Interviewer: The target is a pyridoxamine 5'-phosphate oxidase family protein from Actinomycetota, possibly a single domain: MATWRDFENEAPELAAAVKRRFQQHESHVLATLRADGAPRVSGSEVAFHGPDLTFGSMPDARKAHDLQRDGRCAIHAHPAPDGDAKVSGTAVELTDPAAREAAGADPADDSHAFRLDLTDAVLTSVDQEQELLIVELWRPGHGVHVTKRH

The starting design is a 64-residue minibinder: DELTPSDKKVVAKIKKIFKKYGLEVIKVSKKDGILKIELDNGDIFEYDKEQDFTKYDIKLFIKR

This is the structural model for those sequences.
């Protein structure tokens, strides 16, 4: 698993493109696991603070309890007609006031703050001149795998 | 209905969010597990943990 900075260092162009997709809209889709393993989808903002991709929730939100029990999650950037971006990994809750502040959260309130430790990132885009669908997959230590389809 | 400790945490956070948009919470009540939060502009925001509201949802409420 890797930080957002590890992603940037290993695949700088892909990381920038994925980040741009997340920055084009305020709300994204977060997938978490319920206690019985069933999926939950929720709205979520994301932020980029220091080396980390971060996100949060209201106090005692159900998605926060999901992540406290089992941190496995994925975040899909707000869907767009010209492509998709998503990241997957494990959410780690930030409870120390200094860590919360460094992540852009209020150090003293009861909201939840998480960083994402990434297992993979995927960007789907369209090259309209060549009529290609381009899929780029990054995994820590494996670089970027690119698939192109007509 | 009386606010639980969890409800009070939620209300405190909601007050901070609305204040960033120049809105003050003037009354909080609870009925059937749903928090009713009255604002100084006359609007009422309802919060239910089952609906999983975000800061962005609050922004949409303000802009409606």
């Amino acid at each position: 698993m890797a930080t957002w900075r590890d992603f940037e260092n290993e695949a700088p162009e892909l990381a920038a493109a994925v980040k741009r997709r997340f920055q084009q809209h305020e709300s994204h889709v977060l997938a978490t696991l319920r206690a019985d393993g069933a999926p939950r989808v929720s709205g979520s903002e994301v932020a980029f603070h220091g080396p980390d991709l971060t996100f949060g929730s209201m106090p005692d939100a159900r998605k926060a309890h999901d992540l406290q029990r089992d941190g496995r999650c994925a975040i899909h950037a707000h869907p767009a007609p010209d492509g998709d971006a998503k990241v997957s990994g494990t959410a780690v809750e930030l409870t120390d006031p200094a860590a919360r502040e460094a992540a852009g959260a209020d150090p003293a309130d009861d909201s939840h703050a998480f960083r994402l430790d990434l297992t993979d990132a995927v960007l789907t885009s369209v090259d309209q001149e060549q009529e290609l669908l381009i899929v780029e997959l990054w995994r820590p230590g494996h670089g970027v795998h690119v698939t192109k389809r007509h | 209905d009386e606010l639980t400790p969890s409800d009070k945490k939620v209300v405190a956070k909601i007050k901070k969010i609305f204040k960033k948009y120049g809105l003050e919470v003037i009354k909080v009540s609870k009925k059937d597990g749903i928090l009713k939060i009255e604002l100084d502009n006359g609007d009422i925001f309802e919060y239910d943990k089952e609906q999983d509201f975000t800061k962005y949802d609050i922004k949409l409420f303000i802009k409606r």

Where do they meet?

Designer: The binder's first helix lies along the target's M58, P59 and D60, near the acidic D106, D109 and D110. A binder loop and the second helix reach target residues including E26, S27, S42, G43, E45, R62 and K63. All structures and binding effects here are computed, so they may be mistaken. Each candidate is compared with the incumbent, the best design so far.

Interviewer: In the binder's first helix, S6 hydrogen-bonds to the target's D60. How does the replacement S6E alter recognition?

Designer: Predicted recognition worsens. Glutamate touches D60 without the hydrogen bond, probably setting like charges together. A new salt bridge from binder K49 to D60 doesn't compensate.

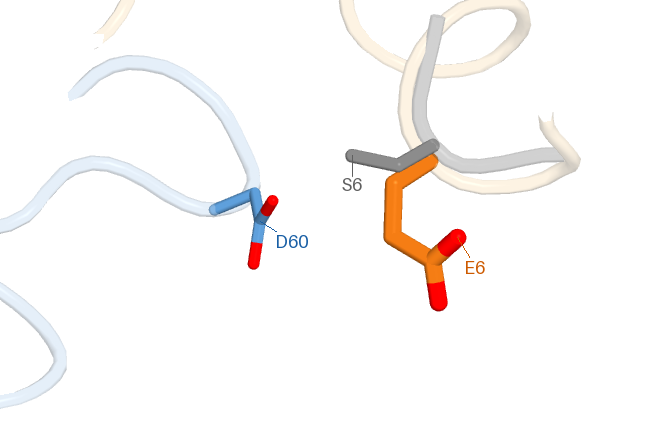
S6E beside target D60, with the old side chain gray, the new one orange and target residues blue. Dashes in these pictures mark polar contacts in a single prediction; the text follows the consensus of the predictions, so the two can differ.

Interviewer: Binder Y56, in the second helix, contacts target H25, E26 and S27 and makes a backbone hydrogen bond with E45. Is Y56H bad news?

Designer: Yes, in the prediction. Histidine keeps only S27, and binder K16 and D52 lose polar links to the target. The smaller ring probably covers this patch poorly.

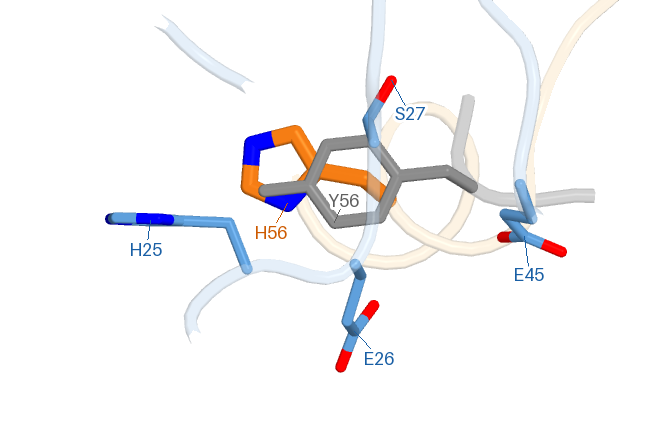
Y56H with target H25, E26, S27 and E45.

Interviewer: Neighbouring binder K55 just grazes target E45. Would K55F bind any differently?

Designer: Yes, more strongly in the model, and it becomes the incumbent. Phenylalanine rests against target E45, G56, S57 and M58, with a backbone hydrogen bond to E45. The ring seems to fill space that lysine left unused.

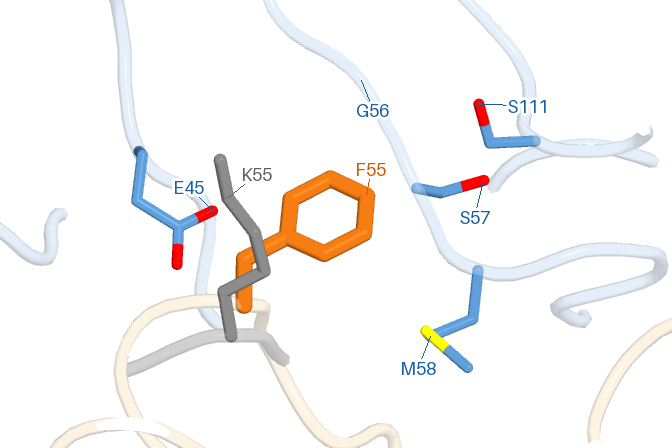
K55F with target E45, G56, S57, M58 and S111.

Interviewer: Binder K59, also in that helix, forms a salt bridge with target E26. K59G: gain, loss or wash?

Designer: A large predicted loss. Glycine makes no lasting contact, and binder T54 loses a hydrogen bond to target E45. Beyond removing the charge, glycine may loosen the helix.

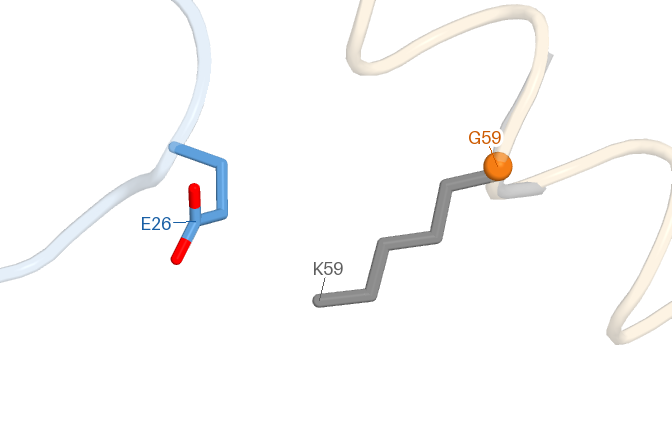
K59G with target E26.

Interviewer: That T54, in the binder's loop, also touches target G43. Does T54S leave binding unchanged?

Designer: No, predicted binding goes up, so serine stays. It keeps the G43 contact and the E45 hydrogen bond, while binder I58 now reaches target M58. Dropping the methyl group may let the second helix settle closer.

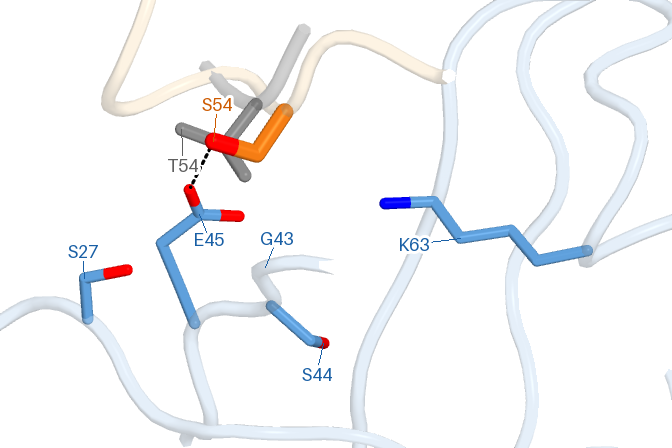
T54S with target S27, G43, S44, E45 and K63.

Interviewer: Binder K13, in the first helix, lies against target M58, P59 and S111 and forms a salt bridge with D109. Does K13N bind better?

Designer: No, it is predicted to bind worse. Asparagine keeps only M58 and P59, apparently too short to reach D109 and lacking a charge to attract it.

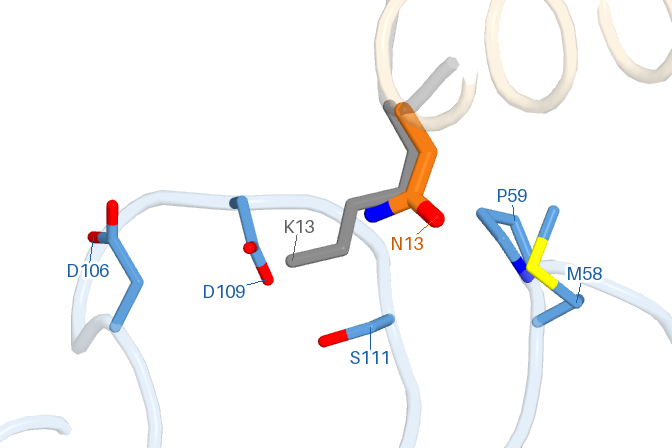
K13N with target M58, P59, D106, D109 and S111.

Interviewer: One turn along, binder I17 brushes target M58. What does I17Y do to recognition?

Designer: Modelled recognition worsens sharply. Tyrosine finds no stable contact, binder F55 loses target G56, and binder I58 loses target M58. The bulky ring may disturb how the binder's helices sit together.

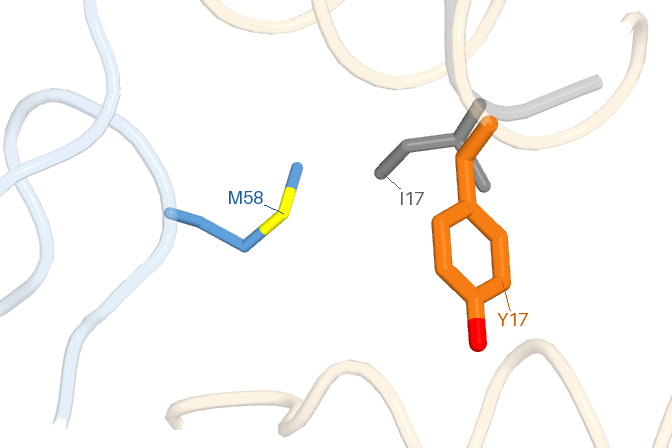
I17Y with target M58.

Interviewer: Back to binder K13 and its salt bridge with target D109. Is K13Q bad news?

Designer: Yes, binding is expected to weaken. Glutamine retains M58 and P59 and hydrogen-bonds to D109, but binder K16 loses its salt bridge with target D106. Both amides fall short, which suggests the positive charge matters.

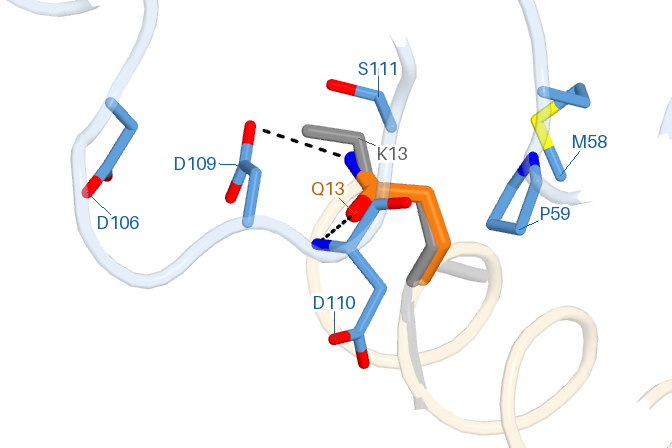
K13Q with target M58, P59, D106, D109, D110 and S111.

Interviewer: Binder K9, in the same helix, touches target P59 and D110. Would K9L bind any differently from the incumbent?

Designer: Yes, more weakly, by prediction. Leucine touches the same residues, and binder K49 even gains a salt bridge with target D60, so contacts don't explain it. Perhaps lysine simply suits these acidic surroundings.

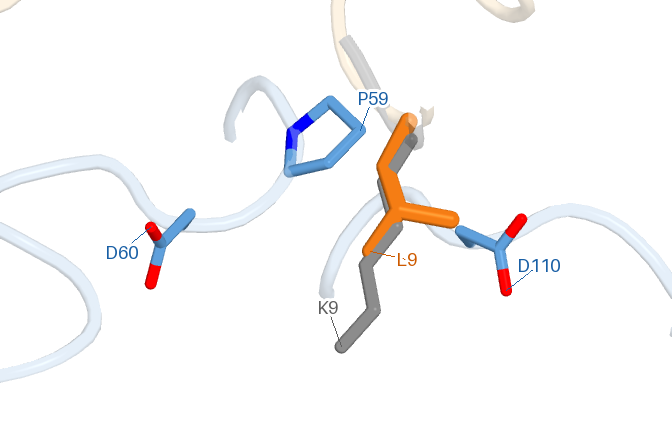
K9L with target P59, D60 and D110.

Interviewer: In the binder's loop, D52 touches target S42 and K63 and hydrogen-bonds to the backbone of R62 and K63. Is D52R a gain, a loss or a wash?

Designer: A heavy computed loss, with no reliable placement for the binder. Arginine presumably cannot accept those hydrogen bonds, and it brings positive charge to an already basic patch.

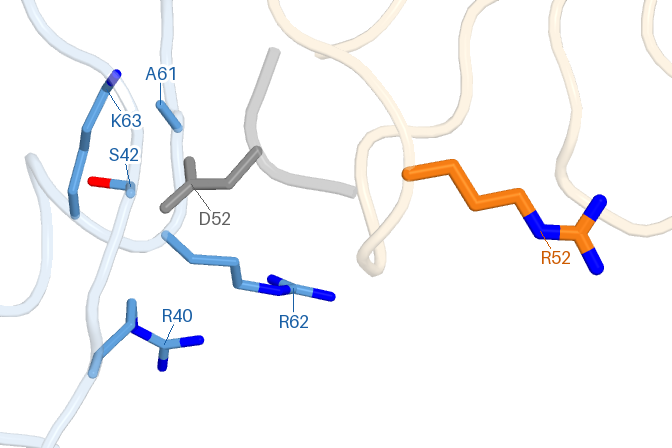
D52R laid onto the earlier design's pose, with target R40, S42, A61, R62 and K63.

Interviewer: Binder I14, in the first helix, sits against target M58. Does I14L leave binding as it is?

Designer: No, modelled binding rises, and this candidate takes over. Leucine also touches M58, so the contacts offer no explanation. Its shape may fit better, and it generally favors helices more than isoleucine does.

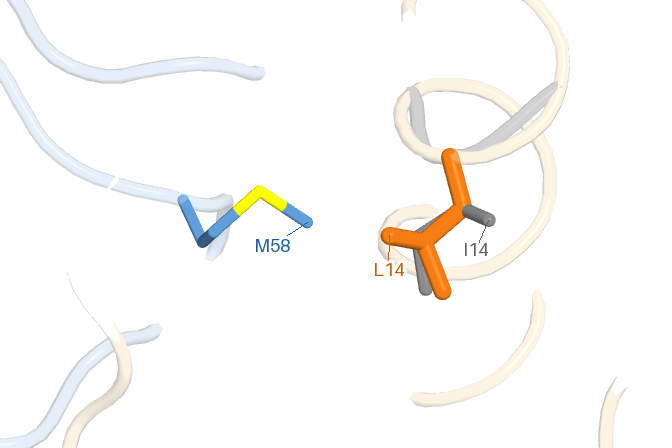
I14L with target M58.

Interviewer: With binder L14 now against target M58, does L14Y improve binding?

Designer: No, predicted binding is far worse, and the complex has no dependable arrangement. The space probably accommodates an aliphatic side chain but not a large ring with a hydroxyl.

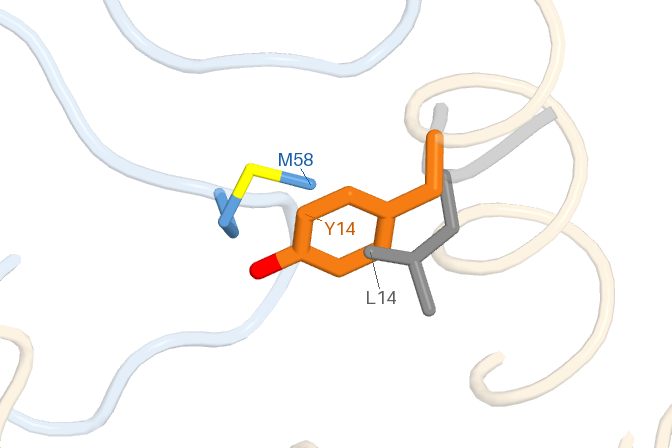
L14Y with target M58.

Interviewer: Binder V10, a turn earlier, lightly touches target M58 and P59. How does V10E affect recognition?

Designer: Predicted recognition deteriorates badly, leaving the binder's position uncertain. Glutamate would likely bury a charge against nonpolar residues, close to the acidic D60. Even a light contact can restrict what fits.

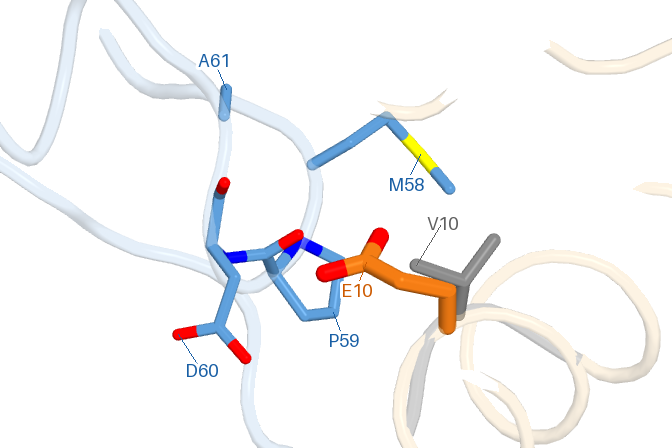
V10E laid onto the earlier design's pose, with target M58, P59, D60 and A61.

Interviewer: Binder F55 covers target E45, G56, S57 and M58. Is F55E bad news for binding?

Designer: Yes, according to the model. Glutamate only skims E45, binder S54 loses target G43, and binder I58 loses target M58. Both lysine and glutamate trail phenylalanine here, suggesting that nonpolar coverage counts more than charge.

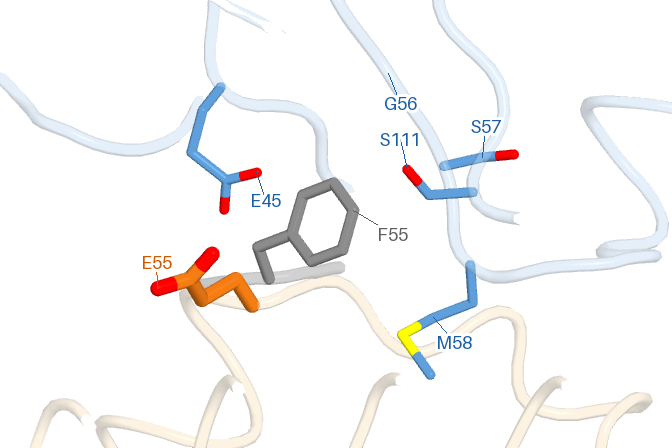
F55E with target E45, G56, S57, M58 and S111.

Interviewer: Binder Y56 now touches target E26, S27 and E45, keeping its backbone hydrogen bond. Would Y56L bind differently?

Designer: Yes, it is expected to bind more weakly. Leucine preserves E26, S27 and the hydrogen bond but no longer nestles against E45. Like histidine, it probably lacks tyrosine's reach.

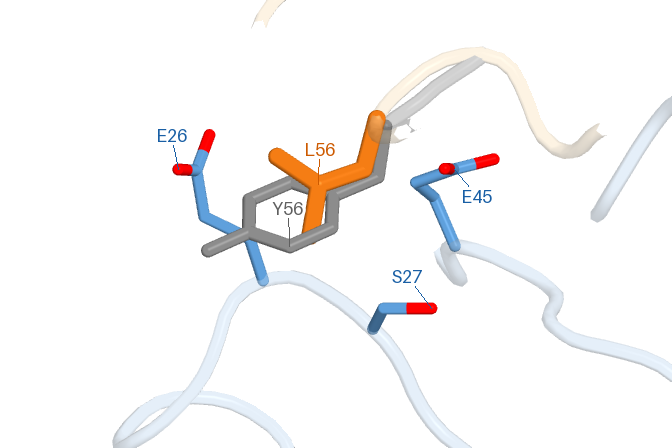
Y56L with target E26, S27 and E45.

Interviewer: Binder K49, in the loop, has only faint contact with target D60 and R62. Gain, loss or wash for K49R?

Designer: A predicted wash, so lysine stays. Arginine hydrogen-bonds to the backbone of D60 and touches R62, but repulsion from R62's positive charge may cancel the benefit.

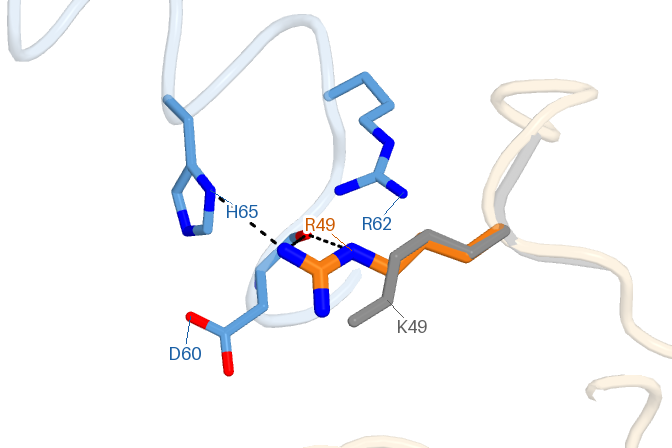
K49R with target D60, R62 and H65.

Interviewer: Binder K59 still pairs with target E26. Does K59H leave binding unchanged?

Designer: No, computed binding goes down. Histidine, shorter and mostly neutral, holds no steady contact. Together with the glycine result, that points to the value of the salt bridge.

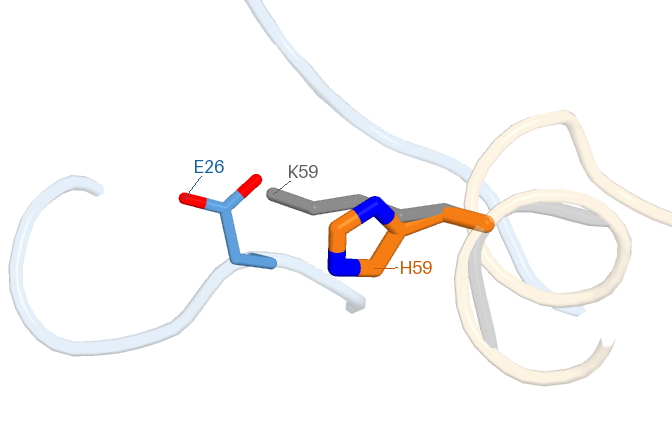
K59H with target E26.

Interviewer: Which design comes out best overall?

Designer: The one carrying K55F, T54S and I14L. It is predicted to bind far better than the start, with a confidently modelled interface: DELTPSDKKVVAKLKKIFKKYGLEVIKVSKKDGILKIELDNGDIFEYDKEQDFSFYDIKLFIKR

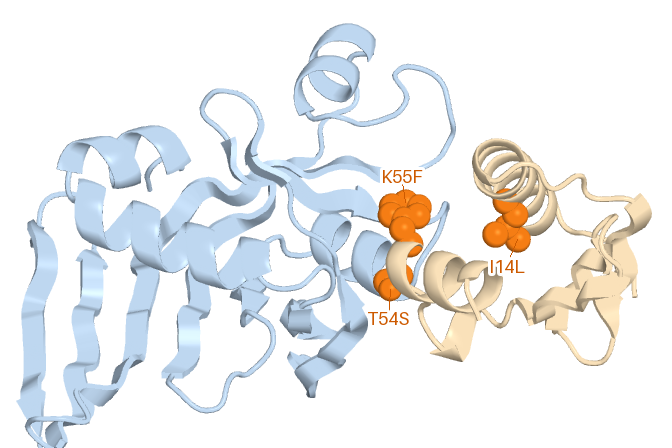
The final complex, with the target pale blue, the binder pale orange and side chains that differ from the start as orange spheres.

Interviewer: So what does this target want from a binder?

Designer: The predictions favor a nonpolar cluster around target M58, formed by binder L14, Y47, F55 and I58, with V10 and I17 at its edge. Position 55 does best with the aromatic ring, position 14 with leucine, and position 56 with tyrosine spanning target E26, S27 and E45.

Around that cluster, they favor complementary charges: binder K9, K13 and K16 toward the target's acidic loop, K59 toward target E26, and E50 and D52 toward target R62 and K63. Serines at binder positions 6 and 54 supply compact hydrogen bonds to target D60 and E45.

They argue against tyrosine at 14 or 17, glutamate at 6, 10 or 55, arginine at 52, smaller side chains at 56, and giving up the lysines at 9, 13 and 59.